Mutating an antibody Fv against a LysM domain-containing protein

Target, a LysM domain-containing protein from Pseudonocardiaceae: MAALAAAAISLVYLQASGISGVPDRTTTAHVQVGETLRDVAERSAPGSDPEAVAERISELNGLGGPDAVVRPGQALTVPDGLPAP

Starting antibody Fv, each chain numbered sequentially: VH: QVQLQQPGAELVKPGASVKLSCKASGYNFAIYVMNWVKQRPGQGLEWIGNILPHNNIINYNERFKSKATLTVDTSSSTAYMQLSSLTSDDSAVYYCARLSRYYGGGAYWGQGTLVTVSA VL: EIVMTQAAPSVPVTPGESVSISCRSSKSLLSSNGYSYLYWFLQRPGQSPQLLIYRASNRQSGVPDRFSGSGSGTAFTLRISRVEAEDVGVYYCLQYATQPATFGAGTKLELK

Predicted complex (target, then binder):
């Protein structure tokens, strides 16, 4: 009984959290060789929907959209979805 | 909670300028685009432009480029729009709004400032 | 500039009925990521606009499920099932796919 209740509460909490999405906290990331904007999104906020994160990075940096071409070494303001040290 | 606070009304004379304010609270002002929207009495909505505070990227609707100037004061979390060379066509409610394309960005509107241009 | 067309300036309804409000764009709002950047707002009398639907079909948090959006590309529909008195106001579509962002002229929902 307790295990089932805890699992149900966790599932509801995860669904609500997934809807709320991309972190407000930001940091600077540098584009690595061979990376796309989506690749940067996935490593900067791995707990969030990568399409939403890429769209947010595009907005934060004045880019044309989530498919904007980025270049190695380019500095981007990105959502910081990594655990605090 | 996100709030955008605007003064209720401004009465100004033709030919003058007015600077409208929009004070933001409840979120990180620097990283969200602030939009400005015009609504003439009994009419629809017109997008004026937007500004992203942390890097001062500004976009104007061409129709308003010679009329409106967008600025921000990040230290006070306040966005400004100056309207110049006022005429009766500028009499309207002016909204500030946080609008975003990305999932979860939401939409938040101020209550609007009624600008009345009258001799 | 993308022109947004809401063909009906007003739609009369009886409470409890369902209605649809149409919006068309002069160019596709579909991005390469598969999303259409089309938004629906309600402006009740004397109030600021309120977001109902984002990216054509996604209901904003706190919006009743009797509101739904559909469409892609250039043709979009807001459906309101079981209309209530509080749904009275002007409904605007907005495209934010390209700048300048542009609004439709609005469709007023009126109770008969």
């Amino acid at each position: 009984m307790a295990a089932l209740a805890a699992a149900a509460i966790s599932l509801v909490y995860l669904q609500a959290s997934g809807i709320s999405g991309v972190p407000d906290r930001t940091t600077t990331a540098h584009v690595q060789v061979g990376e796309t904007l989506r690749d940067v999104a996935e490593r900067s906020a791995p707990g969030s929907d990568p399409e939403a994160v890429a769209e947010r990075i595009s907005e934060l940096n004045g880019l044309g959209g989530p498919d904007a071409v980025v270049r190695p070494g380019q500095a981007l303001t990105v959502p910081d979805g990594l655990p605090a040290p | 909670q996100v709030q955008l606070q605007q003064p209720g009304a401004e009465l100004v004379k033709p030919g003058a300028s007015v600077k409208l304010s929009c004070k933001a609270s409840g979120y990180n002002f620097a990283i969200y685009v602030m939009n400005w929207v015009k609504q003439r009495p009994g009419q629809g909505l017109e997008w004026i432009g937007n500004i992203l505070p942390h890097n001062n990227i500004i976009n104007y609707n061409e129709r308003f480029k010679s009329k409106a100037t967008l600025t921000v004061d990040t230290s006070s979390s306040t966005a400004y729009m100056q309207l110049s060379s006022l005429t009766s066509d500028d009499s309207a409610v002016y909204y500030c709004a946080r609008l975003s394309r990305y999932y979860g960005g939401g939409a938040y509107w101020g209550q609007g400032t009624l600008v009345t241009v009258s001799a | 500039e993308i022109v947004m067309t809401q063909a009906a300036p007003s739609v009369p309804v009886t409470p409890g009925e369902s209605v649809s409000i149409s919006c068309r764009s002069s160019k596709s709002l579909l991005s390469s990521n598969g999303y259409s950047y089309l938004y629906w707002f309600l402006q009740r009398p004397g109030q600021s606009p309120q977001l109902l639907i984002y990216r054509a079909s996604n209901r904003q948090s706190g919006v009743p499920d009797r509101f739904s959006g559909s469409g892609s590309g250039t043709a979009f529909t807001l459906r309101i099932s079981r209309v209530e008195a509080e749904d009275v106001g002007v409904y605007y579509c907005l495209q934010y796919a390209t700048q300048p962002a542009t609004f439709g002229a609005g469709t007023k929902l009126e109770l008969k």

Nothing here is measured in the laboratory; every structure and every effect on binding is a computed prediction.

1. Q: Heavy-chain I31 rests against target D24 and L60 and makes a backbone hydrogen bond to R56. Heavy-chain Y103 touches target I19 and A52 and hydrogen-bonds to the I19 backbone. Should heavy-chain I31Q + Y103F be avoided? A: Yes, predicted binding drops, and the starting sequence remains the working design. Q31 keeps only the backbone bond, and F103 has no stable contact. Losing both nonpolar packing and the tyrosine hydroxyl could explain this, but the two effects cannot be separated.

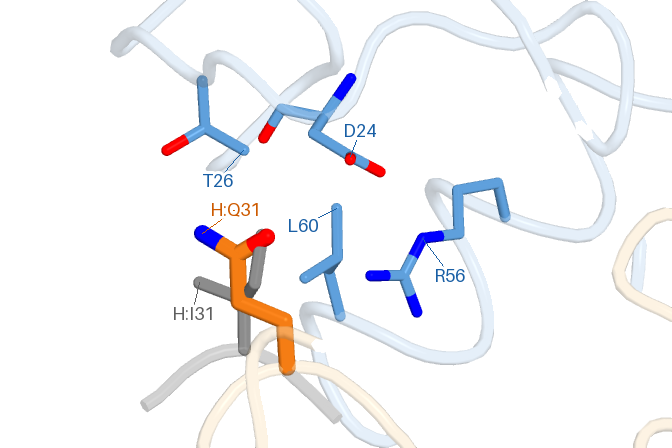
Heavy-chain I31Q, with the old side chain in gray, the new one in orange, and target D24, T26, R56 and L60 in blue. Here and below, any dashes link polar atoms that lie close in one sampled model; the text follows the consensus of the predictions, so the two can differ.

2. Q: Heavy-chain I31 lies against target D24 and L60, while heavy-chain I57 only grazes target N61 and G62. Can you tell me whether heavy-chain I31V + I57V improves or worsens predicted binding? A: It worsens it. V31 retains target L60 and the backbone bond to R56 but loses D24, and V57 makes no lasting contact. Each valine is one carbon smaller than isoleucine, which may loosen the fit.

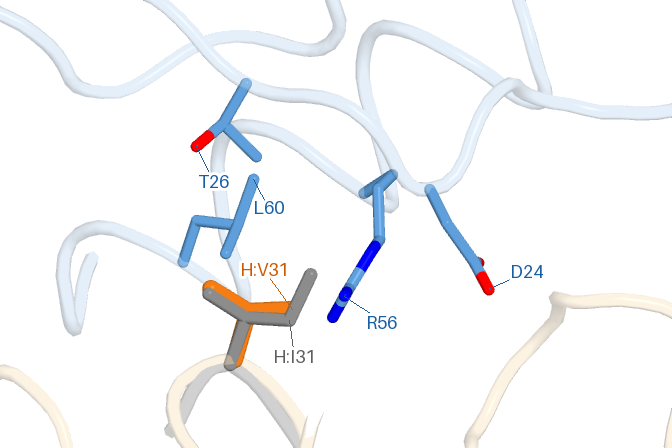
Heavy-chain I31V beside target D24, T26, R56 and L60.

3. Q: Heavy-chain I31 covers target D24 and L60, and heavy-chain H54, in CDR-H2, touches target T77 and hydrogen-bonds to the L60 backbone. Is predicted binding preserved in the heavy-chain I31N + H54F variant? A: No, it is greatly reduced. The complex is too uncertain to read contacts from. Phenylalanine cannot form histidine's side-chain hydrogen bond, and asparagine makes a nonpolar position polar, so either could contribute.

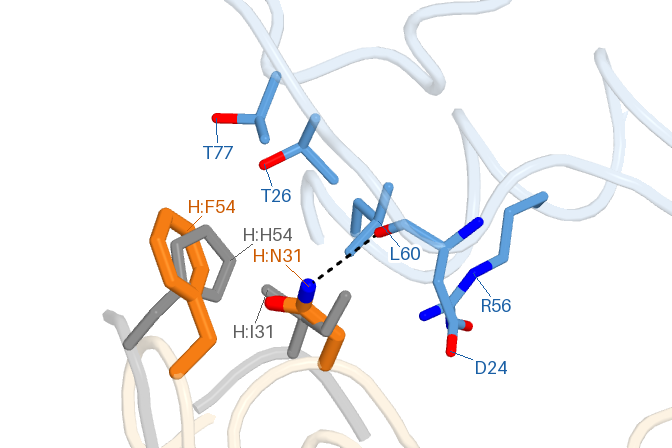
Heavy-chain I31N + H54F with target D24, T26, R56, L60 and T77.

4. Q: Heavy-chain I31 contacts target D24, R56 and L60, whereas light-chain Y35 just brushes target D49. Is predicted binding enhanced by heavy-chain I31L + light-chain Y35N? A: No, it is essentially unaltered, and neither mutation is kept. L31 retains the backbone bond and now leans on target T26, while N35 has no stable partner. Heavy-chain Y102 trades target R56 for E51 and A52. Leucine's likeness to isoleucine in size and hydrophobicity may make it tolerable.

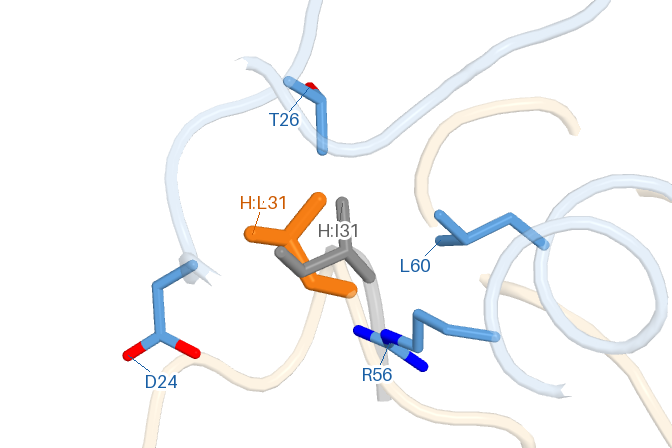
Heavy-chain I31L among target D24, T26, R56 and L60.

5. Q: Heavy-chain Y102, in CDR-H3, sits against target V22, E55 and R56, and light-chain Y37 touches and hydrogen-bonds to target E55. Should heavy-chain Y102L + light-chain Y37F be avoided? A: Not necessarily; it is predicted to be neutral, though it is not carried forward. L102 meets target A52 and E55, and F37 only skims E55. A new hydrogen bond from light-chain Y35 to target D49 may offset those lost by light-chain Y37 and heavy-chain S100.

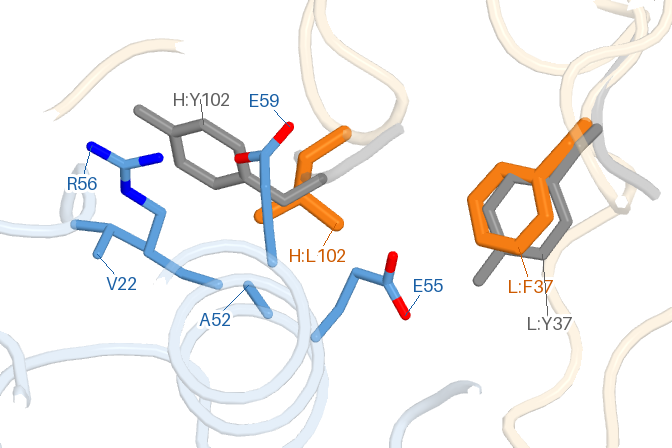
Heavy-chain Y102L + light-chain Y37F with target V22, A52, E55, R56 and E59.

6. Q: The same tyrosines, heavy-chain Y102 and light-chain Y37, both press against target E55. Does heavy-chain Y102H + light-chain Y37H improve or worsen predicted binding? A: It worsens it. No reliable binding arrangement emerges, so contacts cannot explain the result. Since leucine and phenylalanine are tolerated here, the more polar histidines may supply too little hydrophobic surface.

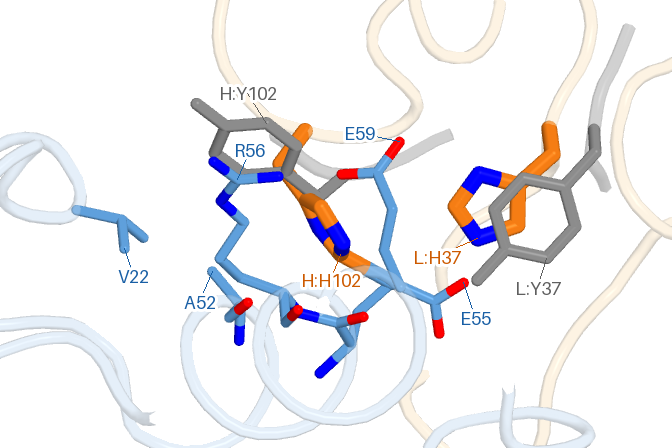
Heavy-chain Y102H + light-chain Y37H with target V22, A52, E55, R56 and E59.

7. Q: Heavy-chain V33, in CDR-H1, lies against target E59, while heavy-chain G106, in CDR-H3, has no consistent target contact. Is predicted binding preserved in the heavy-chain V33S + G106S variant? A: Preserved and improved, so this becomes the working design. Neither serine holds the target directly, but heavy-chain R101 gains a backbone hydrogen bond to target E59, and heavy-chain Y102 reaches target A52. Removing a nonpolar branch beside the glutamate may help, or replacing glycine may steady the loop; neither is tested alone.

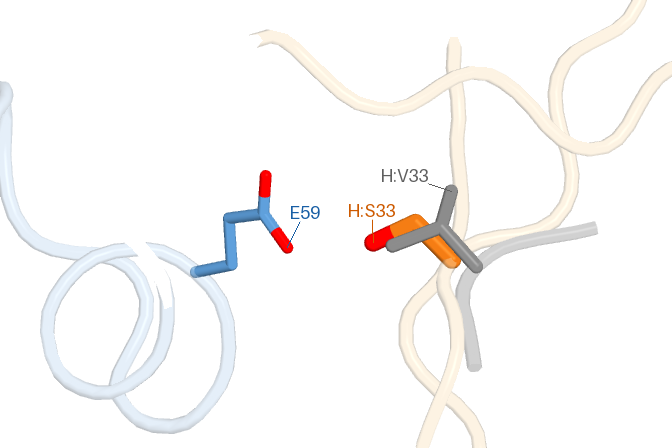
Heavy-chain V33S next to target E59.

8. Q: Heavy-chain I31 now fits against target D24, T26 and L60. Heavy-chain R101 forms a salt bridge with target E55 as well as its backbone bond to E59. Is predicted binding enhanced by heavy-chain I31Y + R101G? A: No, it is sharply diminished. Y31 keeps target T26, L60 and R56, but it and heavy-chain Y32 lose their packing against D24. G101 disengages. Glycine removes a favorable charge and may slacken the loop, while tyrosine may crowd CDR-H1.

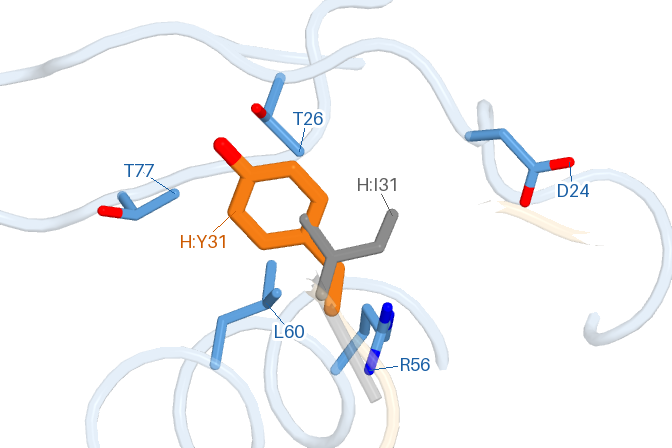
Heavy-chain I31Y with target D24, T26, R56, L60 and T77.

9. Q: Heavy-chain L52 makes a hydrophobic contact with target L60, and heavy-chain S100 hydrogen-bonds to target E59. Should heavy-chain L52Y + S100D be avoided? A: Yes, predicted binding drops steeply. The antibody cannot be placed with confidence. Aspartate plausibly repels target E59, and tyrosine may be too large for leucine's space.

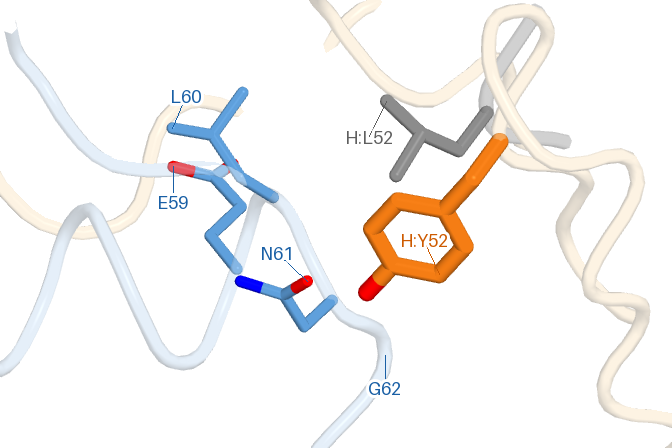
Heavy-chain L52Y near target E59, L60, N61 and G62.

10. Q: Heavy-chain I31 nestles against target D24, T26 and L60. Heavy-chain Y102 touches target A52 and E55 and hydrogen-bonds to D49. Can you tell me whether heavy-chain I31Y + Y102F improves or worsens predicted binding? A: It worsens it. Y31 loses target D24 and T26, while F102 adds target E51 but lacks the hydroxyl needed for D49. Poorer fit in CDR-H1, the missing bond, or both may be responsible.

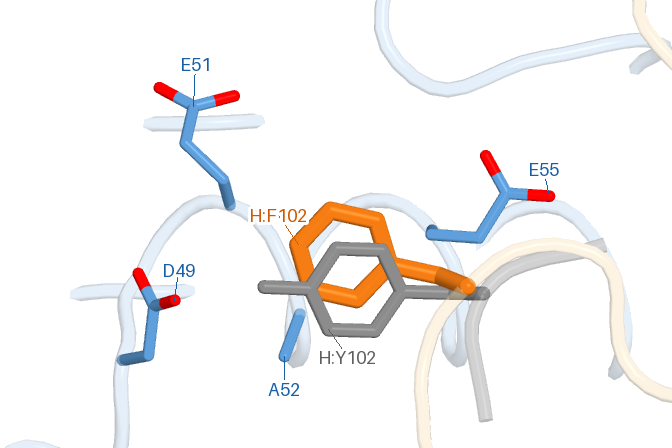
Heavy-chain Y102F with target D49, E51, A52 and E55.

11. Q: Heavy-chain I31 adjoins target D24, T26 and L60, and light-chain S32 makes backbone and side-chain hydrogen bonds with target D67. Is predicted binding preserved with heavy-chain I31W + light-chain S32H? A: No, it is much reduced. The modelled complex is unreliable, leaving the new contacts unknown. Both mutations introduce rings, which may overfill sites suited to smaller side chains.

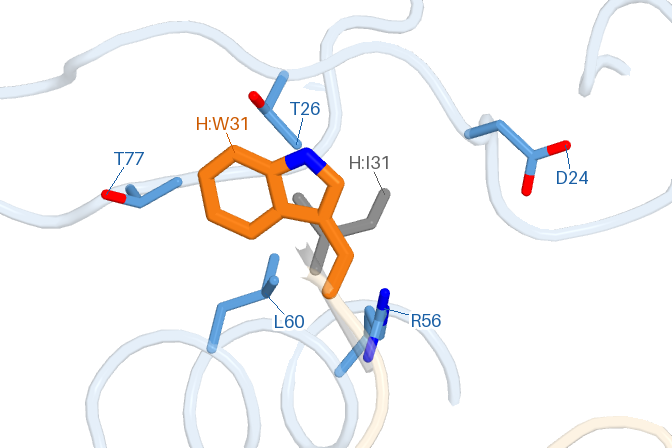
Heavy-chain I31W beside target D24, T26, R56, L60 and T77.

12. Q: Heavy-chain Y32 lies against target D24 and R56 and hydrogen-bonds to D24, while heavy-chain S100 bonds to target E59. Is predicted binding enhanced by heavy-chain Y32R + S100G? A: No, it is greatly diminished. With no dependable structure, the cause is uncertain. Arginine might attract target D24, but it removes the aromatic ring and may repel target R56; glycine may also loosen CDR-H3.

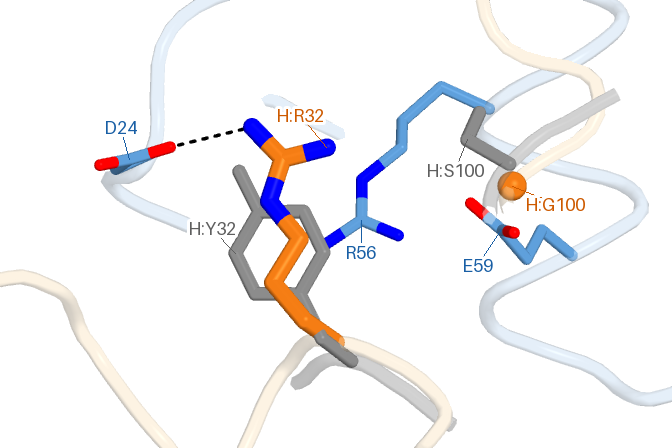
Heavy-chain Y32R + S100G with target D24, R56 and E59.

13. Q: Heavy-chain L52 touches target L60, and heavy-chain R101 holds target E55 by a salt bridge and E59 by a backbone hydrogen bond. Should heavy-chain L52K + R101P be avoided? A: Yes, predicted binding falls sharply. The variant's position on the target is unresolved. Lysine probably suits the nonpolar contact poorly, and proline, which restricts the loop and has no backbone NH, may prevent the bond to target E59.

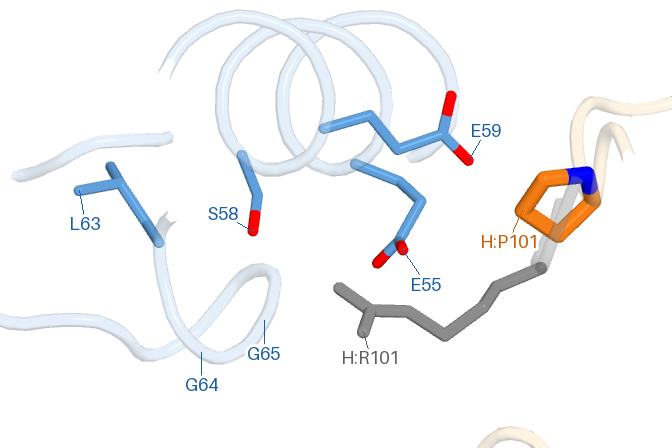
Heavy-chain R101P, with the variant laid onto the earlier design's pose, beside target E55, S58, E59, L63, G64 and G65.

14. Q: Light-chain Y35, in CDR-L1, now just grazes target E51, and light-chain Q99, in CDR-L3, has no lasting target contact. Does light-chain Y35K + Q99L improve or worsen predicted binding? A: It improves it greatly, and both mutations join the working design. K35 forms salt bridges with target E51 and E55, while L99 makes no stable contact. Heavy-chain R101 shifts from target E55 to E59, and heavy-chain Y102 gains target S58 and a backbone bond to E59. A positive charge between glutamates one helical turn apart is a plausible explanation, though the lysine is not tested without the leucine.

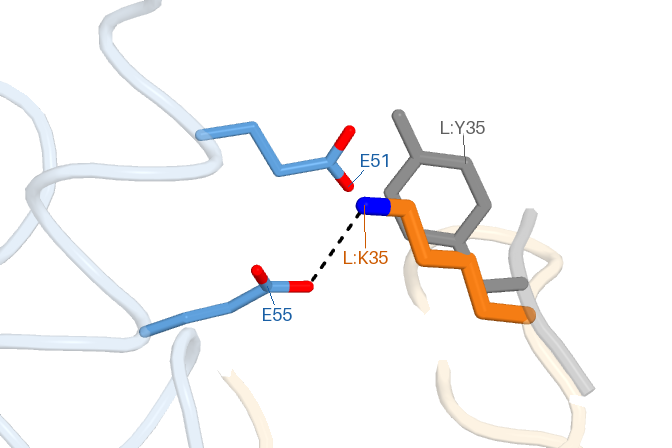
Light-chain Y35K with target E51 and E55.

15. Q: Heavy-chain S100 now only brushes target E59. Heavy-chain Y102 spreads across target E55, S58, E59, G65 and P66, with hydrogen bonds to E59 and the G65 backbone. Is predicted binding preserved in the heavy-chain S100D + Y102H variant? A: No, it is severely reduced. D100 finds no stable partner, H102 touches only target R56, and heavy-chain Y103 loses much of its hold. An extra negative charge near the acidic helix, together with a smaller ring, may displace the loop.

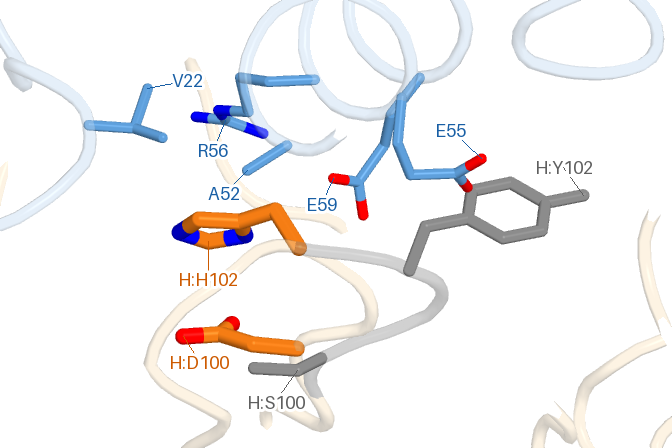
Heavy-chain S100D + Y102H, with the old binder laid onto the new pose, beside target V22, A52, E55, R56 and E59.

16. Q: Heavy-chain Y32 touches target D24 and R56 and hydrogen-bonds to D24. Heavy-chain Y103 lies across target V22, A52, E55 and R56, with hydrogen bonds to E59 and the V22 backbone. Is predicted binding enhanced by heavy-chain Y32F + Y103P? A: No, it is strongly diminished, and the working design stands. F32 keeps only target R56, P103 scarcely reaches target E55, and heavy-chain Y102 leaves target E55, S58 and E59 for V22. Proline probably reshapes CDR-H3, and the hydroxyl lost from heavy-chain Y32 may add to the cost.

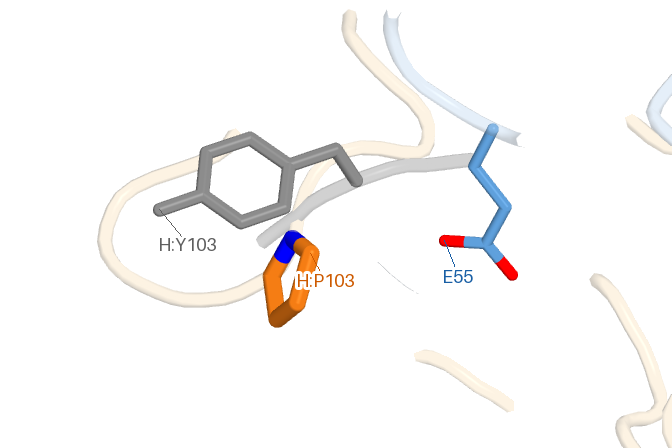
Heavy-chain Y103P, with the old binder laid onto the new pose, next to target E55.

The best design overall carries heavy-chain V33S + G106S and light-chain Y35K + Q99L. It is predicted to bind far better than the starting antibody, and its interface is modelled with confidence.

Final design: VH: QVQLQQPGAELVKPGASVKLSCKASGYNFAIYSMNWVKQRPGQGLEWIGNILPHNNIINYNERFKSKATLTVDTSSSTAYMQLSSLTSDDSAVYYCARLSRYYGGSAYWGQGTLVTVSA VL: EIVMTQAAPSVPVTPGESVSISCRSSKSLLSSNGKSYLYWFLQRPGQSPQLLIYRASNRQSGVPDRFSGSGSGTAFTLRISRVEAEDVGVYYCLQYATLPATFGAGTKLELK

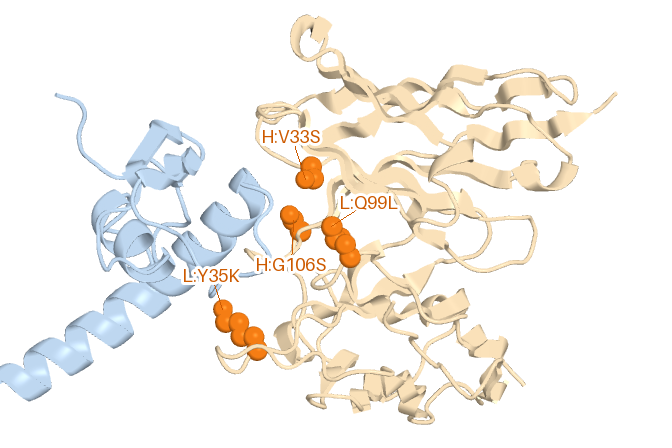
The whole final complex, with the target in pale blue, the binder in pale orange and the side chains that differ from the start as orange spheres.

The predictions favor a binder that meets the target's acidic helix with positive charge and tyrosine rings. Light-chain K35 pairs with target E51 and E55, supported by hydrogen bonds from light-chain N33 and Y37. Heavy-chain R101, Y102 and Y103 all make backbone hydrogen bonds with target E59, and the two tyrosines cover the helix and neighboring loops. Serines at heavy-chain 33 and 106 are favored as a pair, apparently indirectly, and light-chain L99 accompanies the lysine with no established role of its own.

Around target D24, T26 and L60, the predictions favor medium-sized aliphatic side chains: isoleucine, or perhaps leucine, at heavy-chain 31 and leucine at heavy-chain 52. Hydrogen-bonding side chains complete the interface, with heavy-chain Y32 reaching target D24, heavy-chain H54 and N55 the backbone of target L60, and the small light-chain S32 reaching target D67.

The predictions disfavor aromatic, polar or smaller replacements for heavy-chain I31, tyrosine or lysine at heavy-chain 52, and losing heavy-chain Y32, H54 or Y103. Within the heavy-chain CDR-H3, they also argue against aspartate at 100, glycine at 100 or 101, proline at 101 or 103, and histidine at 102. Every variant changes two residues, so each preference is an inference from paired mutations.